Q: What surface of the target does the binder cover?

A: A sheet face and neighbouring loop of YigI, a medium/long-chain acyl-CoA thioesterase from Pseudomonadota, where charged and hydrophobic side chains mix. All structures and binding effects here are computed, not measured.

Q: The target sequence is: MNNKPDRLSLEEIQANFDKSPSISTLGLQALSLDYEAAEITVRMPLNPSLERVAGTKQFHGGPIASFVDTVGDYAIGMLLGGGVPTINIRIDYLKPAVGDALTAVARVRRTGRTVTVVDIDVMNEQDQLVAMGRGTYATLVG

The starting 66-residue minibinder is: MKLVAPKVPEKEVQYKNIFAYRRYDRWKGVYVVVVLYYDGNSVVKQERHEFKDKDEANRFMKSVLQ

This is the structural model for those sequences.
């Protein structure tokens, strides 16, 4: 029995990633979600447009910021049936993001009446934390 | 849309209507293997398996192909 109307499925999230003009440039792959934990996991494979310097396989910080914002937004959006406006994002770039893909895990940390806080970890293929973020999103309904 | 990743590192596995991946949950201090079972493009079952050891998580993930 579903008590949370308008939730997004993993396949709907993937479709939204593919349809969005901006988000689609990241090539995101929705890996899994957990409604009870308010957690979503998304992969960003490397493509040449995401490189900081051509041929280095190092992700530029701009795409990483977009990745963090998008995945943080969908940790909320999967529960509410759609994205919510971003108020603030803070990102700490902890080590060079080198490799064939990055994986982001976003988990809702606190839901207030008007603001929801999400933590986002970005890891490389060796399970090392390359960036971490915190997003605050406007979630006032009505 | 099928989650297929050429150049996928060893931490991702796909087998017919099953997809699995490994990640680290730093809050719990465990490696997690998530297994997803598909019917077409829809996930119909999802499992979470936790391991303290990375190699054990990898072995479990590979066994899902059997």
């Amino acid at each position: 029995m579903n008590n949370k109307p308008d939730r997004l499925s993993l396949e709907e999230i993937q479709a939204n990633f593919d349809k969005s003009p901006s988000i689609s440039t990241l090539g995101l792959q929705a890996l899994s979600l957990d409604y009870e934990a308010a957690e979503i996991t998304v992969r960003m494979p490397l493509n040449p447009s995401l490189e900081r310097v051509a041929g280095t396989k190092q992700f530029h910080g701009g795409p990483i910021a977009s990745f963090v914002d998008t995945v943080g937004d969908y940790a909320i959006g999967m529960l509410l049936g759609g994205g919510v406006p971003t108020i603030n994002i803070r990102i700490d770039y902890l080590k060079p993001a080198v490799g064939d893909a990055l994986t982001a895990v976003a988990r809702v940390r606190r839901t207030g009446r008007t603001v929801t806080v999400v933590d986002i970890d970005v890891m490389n293929e060796q399970d090392q934390l390359v960036a971490m973020g915190r997003g605050t999103y406007a979630t006032l309904v009505g | 849309m099928k989650l297929v990743a050429p150049k996928v590192p060893e931490k991702e596995v796909q087998y017919k209507n099953i997809f699995a991946y490994r990640r680290y949950d730093r809050w719990k201090g465990v490696y997690v293997v998530v297994v997803l079972y598909y019917d077409g493009n829809s996930v119909v079952k999802q499992e979470r398996h936790e391991f303290k050891d990375k190699d054990e998580a990898n072995r479990f993930m590979k066994s899902v192909l059997q």

Mutations are in the binder, and the partners they touch are the target's. In the first trial, leucine 36 to tyrosine, glutamine 46 to lysine and lysine 54 to alanine come together. The old residues rest on Ser32, hydrogen-bond to Leu33's backbone and form a salt bridge with Asp127, respectively. What happens to binding?

A: It is predicted to weaken, with no reliable pose. Losing the polar links may contribute.

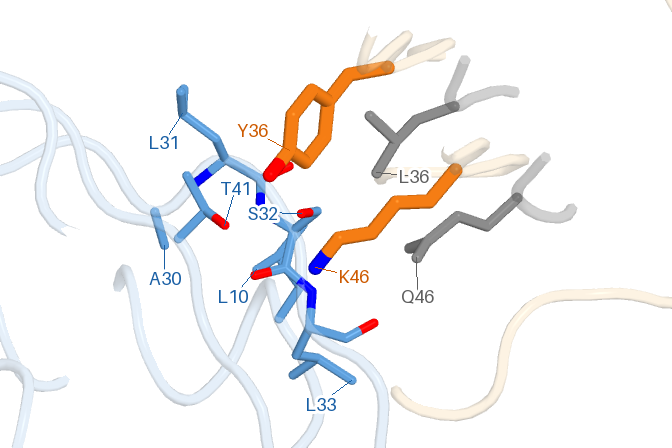
Leucine 36 to tyrosine and glutamine 46 to lysine, overlaid on the starting pose near target Leu31, Ser32 and Leu33, with old side chains gray, new ones orange and target residues blue. In every panel, a dashed line is a polar contact in that particular model; some don't hold up in repeat predictions, and the text doesn't count them.

Q: How do leucine 3 to tyrosine and leucine 36 to arginine affect the favourability of binding? Leu3, in a loop, has no steady partner; Leu36, on strand 3, meets Ser32.

A: It goes down in the prediction, and placement is uncertain. Arginine may fit poorly there, but neither mutation is isolated.

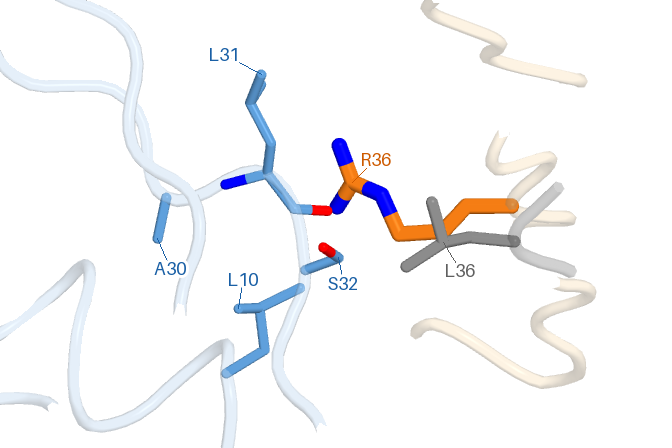
Leucine 36 to arginine near target Leu31 and Ser32.

Q: What affinity change is expected from arginine 22 to asparagine, arginine 23 to tyrosine and asparagine 41 to arginine? The strand 2 arginines pair with Asp127 and Glu39, respectively; Asn41 grazes Glu11.

A: A predicted decrease, without a dependable pose. Removing these salt bridges from an acidic surface is a plausible cause.

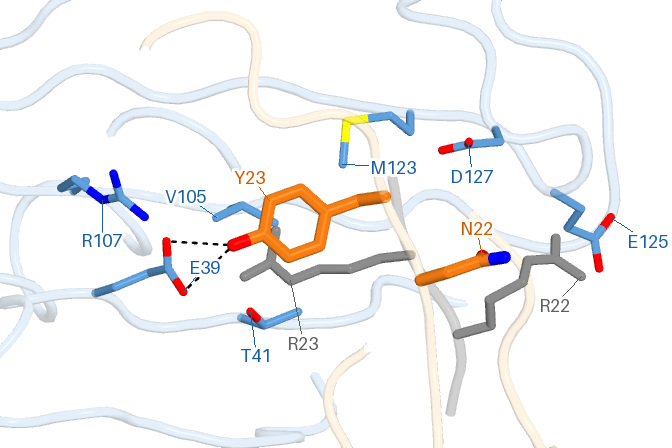
Arginine 22 to asparagine and arginine 23 to tyrosine near target Glu39 and Asp127.

Q: Explain what proline 9 to serine, lysine 11 to asparagine and valine 13 to leucine do. Pro9 brushes Arg43, loop residue Lys11 touches Glu125 and bonds to Asn124's backbone, and Val13 lacks a steady partner.

A: They enhance predicted binding and are carried forward. Asn11 retains only the Glu125 contact, Ser9 and Leu13 have none, and binder Glu10 now reaches Glu125. The contacts don't clearly explain the gain.

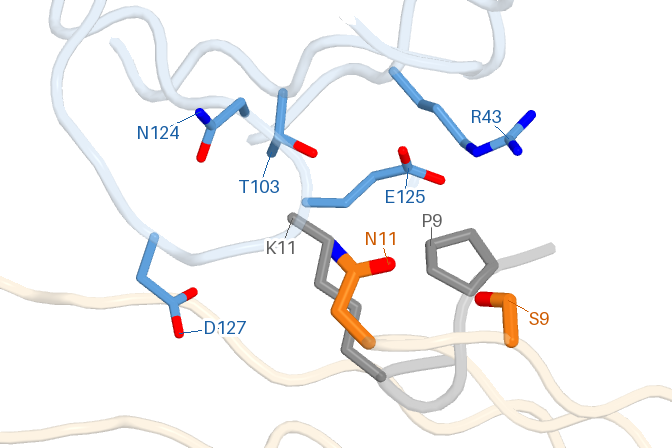
Lysine 11 to asparagine and proline 9 to serine near target Arg43, Asn124 and Glu125.

Q: How does favourability respond to glutamate 10 to phenylalanine with tyrosine 24 to aspartate? These loop and strand 2 residues lie against Glu125 and Asp127, respectively.

A: Predicted favourability falls sharply, leaving no trustworthy pose. Asp24 may repel the target's Asp127.

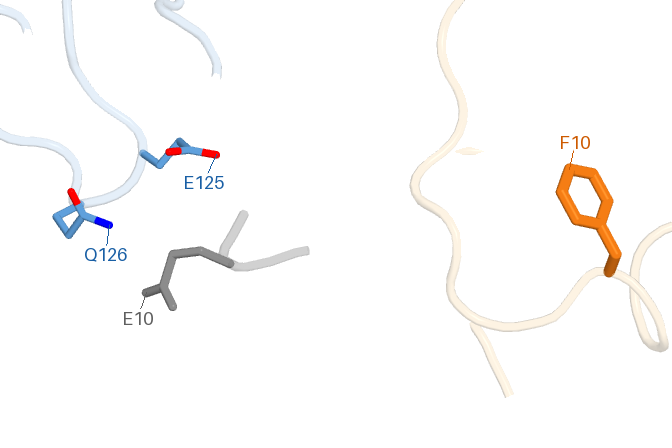
Glutamate 10 to phenylalanine, overlaid on the earlier pose near target Glu125 and Gln126.

Q: What is expected of tyrosine 21 to phenylalanine with leucine 36 to asparagine? Tyr21, on strand 2, covers Leu31 and hydrogen-bonds to Ser32 and Thr41; Leu36 touches Ser32.

A: Higher predicted affinity, making this the best design so far. Phe21 still covers Leu31 and Thr41, Asn36 bonds to Leu31's backbone, and binder Arg23 bonds to Thr41. These new links may offset losing the hydroxyl.

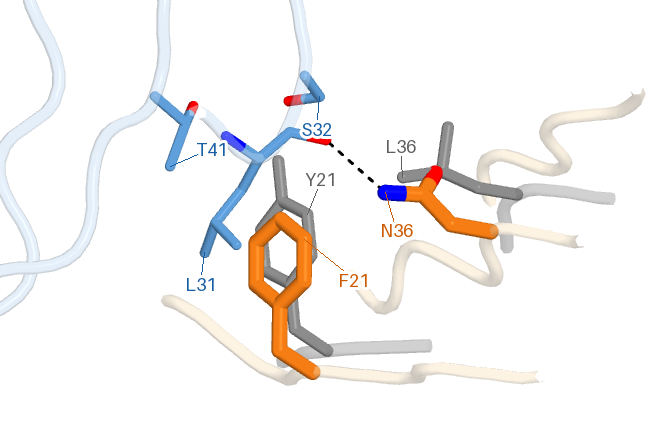
Tyrosine 21 to phenylalanine and leucine 36 to asparagine near target Leu31, Ser32 and Thr41.

Q: What does glutamate 12 to arginine do? This strand 1 glutamate forms a salt bridge with Arg43.

A: It impairs modelled binding. Arg12 pairs with Glu125 but sits beside Arg43, probably turning attraction into repulsion.

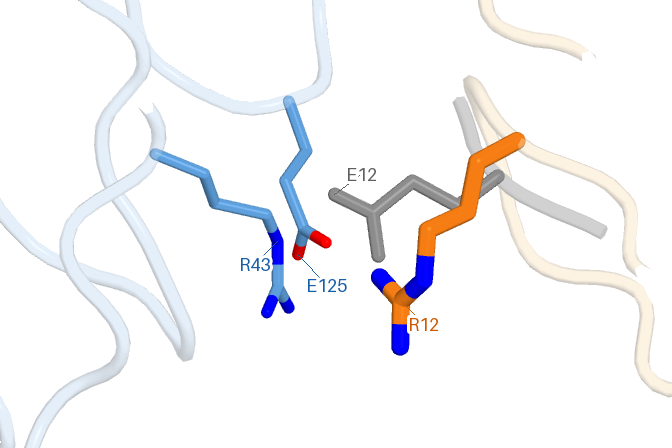
Glutamate 12 to arginine near target Arg43 and Glu125.

Q: How is favourability affected by tyrosine 24 to phenylalanine, asparagine 36 to glycine and lysine 54 to phenylalanine? Tyr24's backbone bonds to Asp127, Asn36 to Leu31, and helical Lys54 engages Gln126 and Asp127.

A: The computed favourability drops. Phe24 merely rests on Asp127, Gly36 loses contact and Phe54 skims Asp127. The lost polar links probably matter.

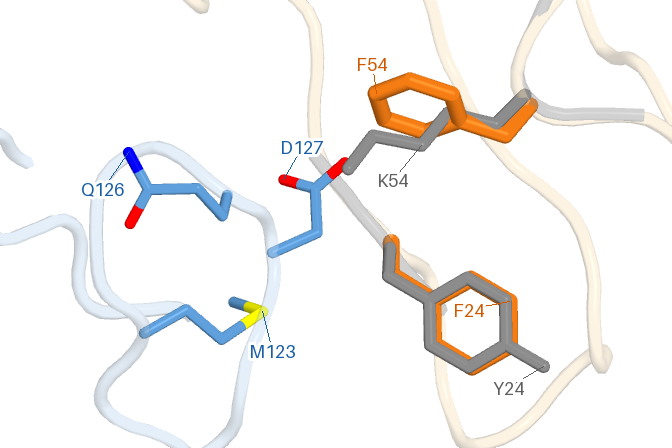
Tyrosine 24 to phenylalanine and lysine 54 to phenylalanine near target Gln126 and Asp127.

Q: What affinity change is expected from asparagine 11 to tyrosine, phenylalanine 21 to valine and tyrosine 24 to serine? The originals touch Glu125, Leu31 with Thr41, and Asp127, respectively.

A: A large predicted decrease, with placement unresolved. Shrinking both strand 2 rings may remove needed packing.

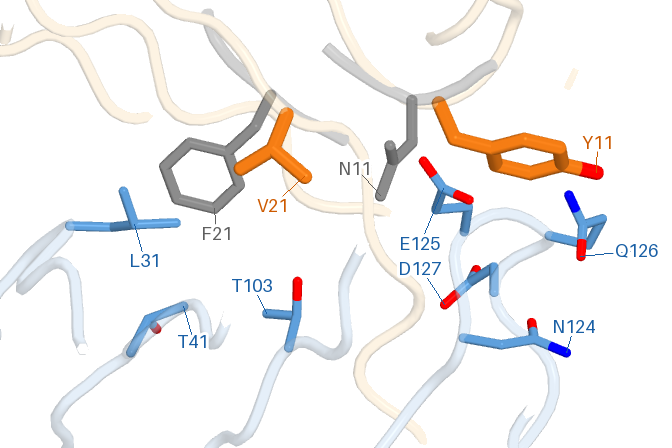
Asparagine 11 to tyrosine and phenylalanine 21 to valine near target Leu31, Thr41 and Glu125.

Q: Explain the effect of glutamate 12 to serine, tyrosine 24 to isoleucine and asparagine 36 to aspartate. Their present partners are Arg43, Asp127 and Leu31.

A: Predicted binding suffers. Ile24 preserves the Asp127 contacts, but Ser12 offers Arg43 only a hydrogen bond and Asp36 hardly reaches Leu31. Aspartate lacks asparagine's hydrogen-bond donor, which may contribute.

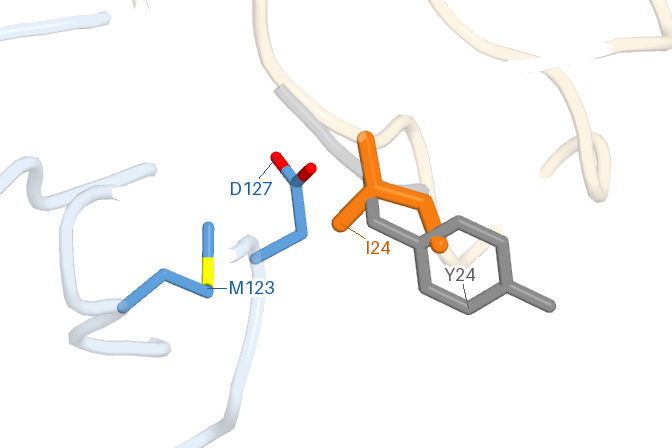
Tyrosine 24 to isoleucine near target Met123 and Asp127.

Q: How does glutamate 10 to isoleucine affect favourability? Glu10 now lies against Glu125 and Gln126.

A: It declines in the model. Ile10 touches only Glu125, and binder Tyr24 loses its backbone bond to Asp127, suggesting a disturbed fit along the target loop.

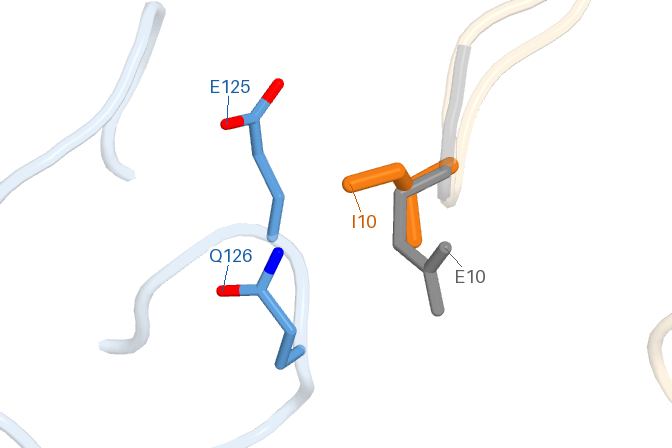
Glutamate 10 to isoleucine near target Glu125 and Gln126.

Q: What is expected of arginine 26 to tyrosine? This loop arginine forms a salt bridge with Asp121.

A: An increase in predicted affinity, so it is kept. Tyr26 lies on Met123 and Leu129 and bonds to Asp127's backbone. Covering that hydrophobic patch apparently outweighs the salt bridge.

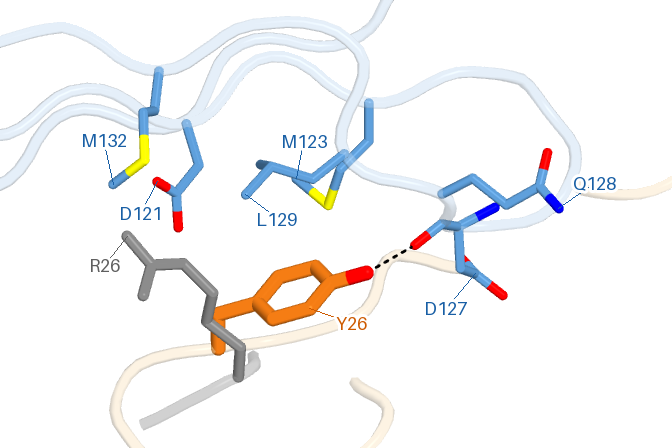
Arginine 26 to tyrosine near target Asp121, Met123 and Leu129.

Q: What does glutamate 10 to lysine do, given Glu10's contacts with Glu125 and Gln126?

A: It weakens predicted binding, despite the nearby acid. Lys10 makes only a backbone bond to Glu125, and binder Tyr24's bond to Asp127 disappears again. Opposite charge alone seems insufficient.

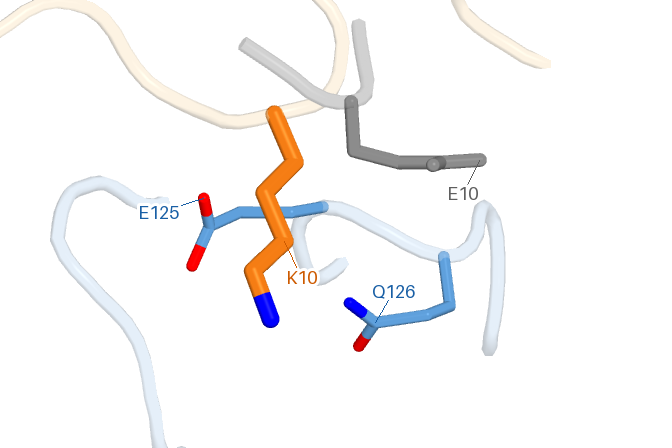
Glutamate 10 to lysine near target Glu125 and Gln126.

Q: How do glutamate 10 to glutamine and tyrosine 26 to arginine affect favourability? Glu10 touches Glu125 and Gln126; Tyr26 covers Met123 and Leu129.

A: The prediction is less favourable. Gln10 adds a bond to Gln126, while Arg26 returns to Asp121. Uncovering the hydrophobic patch probably costs, consistent with the earlier single mutation.

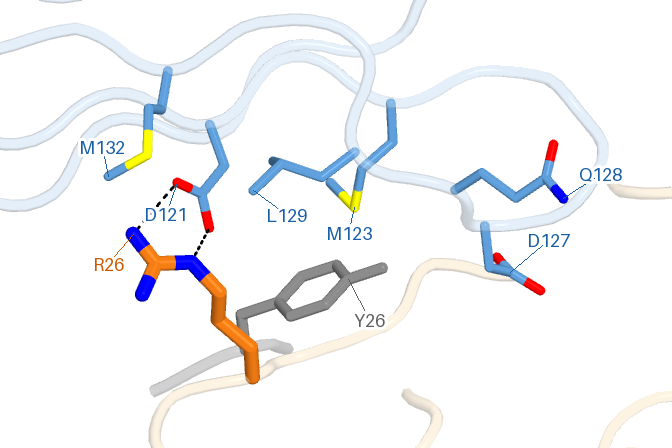
Tyrosine 26 to arginine near target Asp121, Met123 and Leu129.

Q: What affinity change is expected from tyrosine 24 to lysine, lysine 54 to glutamine and asparagine 58 to threonine? Tyr24 and Lys54 engage Asp127; helical Asn58 has no steady partner.

A: A predicted increase, and all are carried forward. Lys24 rests on Asp127, Gln54 bonds to Asp127 and Gln126's backbone, and Thr58 stays clear. These polar side chains plausibly suit the acidic loop, though none earns individual credit.

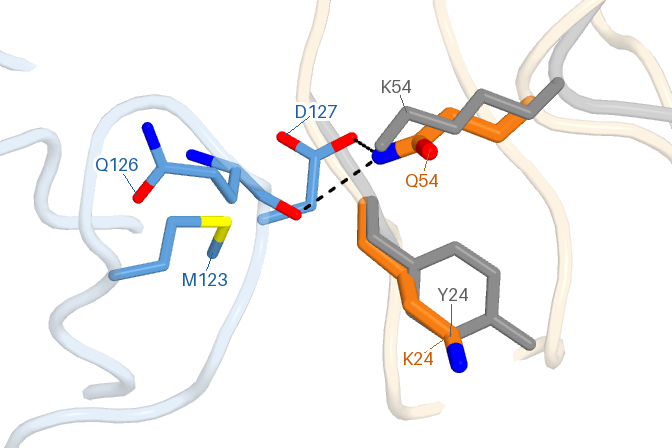
Tyrosine 24 to lysine and lysine 54 to glutamine near target Gln126 and Asp127.

Q: Explain what glutamate 12 to valine, tryptophan 27 to glutamate and glutamine 54 to phenylalanine do. Glu12 pairs with Arg43, loop residue Trp27 spans Val105, Arg107, Asp119 and Asp121, and Gln54 bonds to Gln126 and Asp127.

A: They greatly impair predicted binding. Glu27 gains salt bridges to Arg107 and Arg109, but Val12 only rests on Arg43 and Phe54 scarcely meets the loop. The new pairs apparently cannot replace the lost packing and polar links.

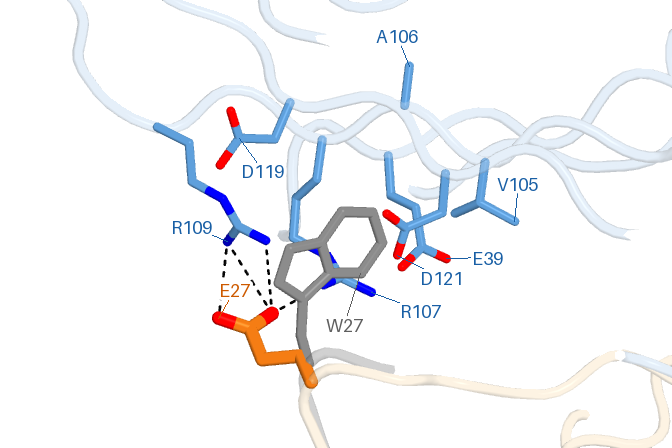
Tryptophan 27 to glutamate near target Val105, Arg107 and Arg109.

Q: Which design is best overall?

A: The one that introduces Lys24, Gln54 and Thr58, retaining Ser9, Asn11, Leu13, Phe21, Tyr26 and Asn36. It has a confident modelled interface and is predicted to bind far better than the start.

Its sequence is: MKLVAPKVSENELQYKNIFAFRRKDYWKGVYVVVVNYYDGNSVVKQERHEFKDQDEATRFMKSVLQ

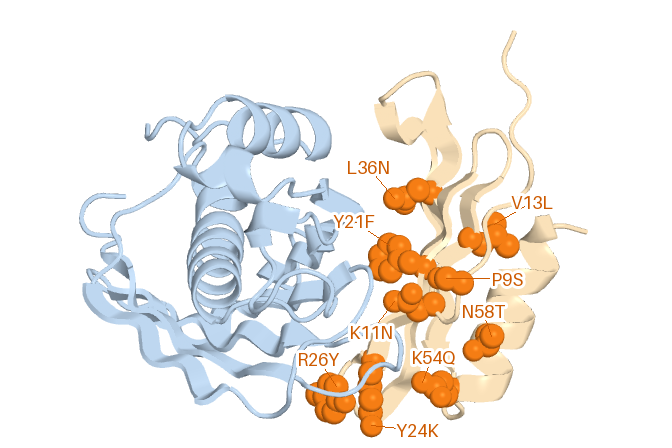
The final complex, with the target pale blue, the binder pale orange and side chains differing from the start as orange spheres.

Q: What does this target want from a binder?

A: The predictions favour aromatic packing surrounded by matched polar groups. Single mutations support binder Tyr26 over target Met123 and Leu129, Glu12 opposite Arg43, and Glu10 beside Gln126. Combined mutations suggest, less firmly, binder Phe21 and Asn36 at target Leu31, Trp27 over Val105, Arg22 and Arg23 against Asp127 and Glu39, and Lys24 and Gln54 at Asp127.

They disfavour arginine at binder position 12, isoleucine or lysine at 10, and probably aspartate at 24, phenylalanine at 54, or trading broad ring contacts for salt bridges.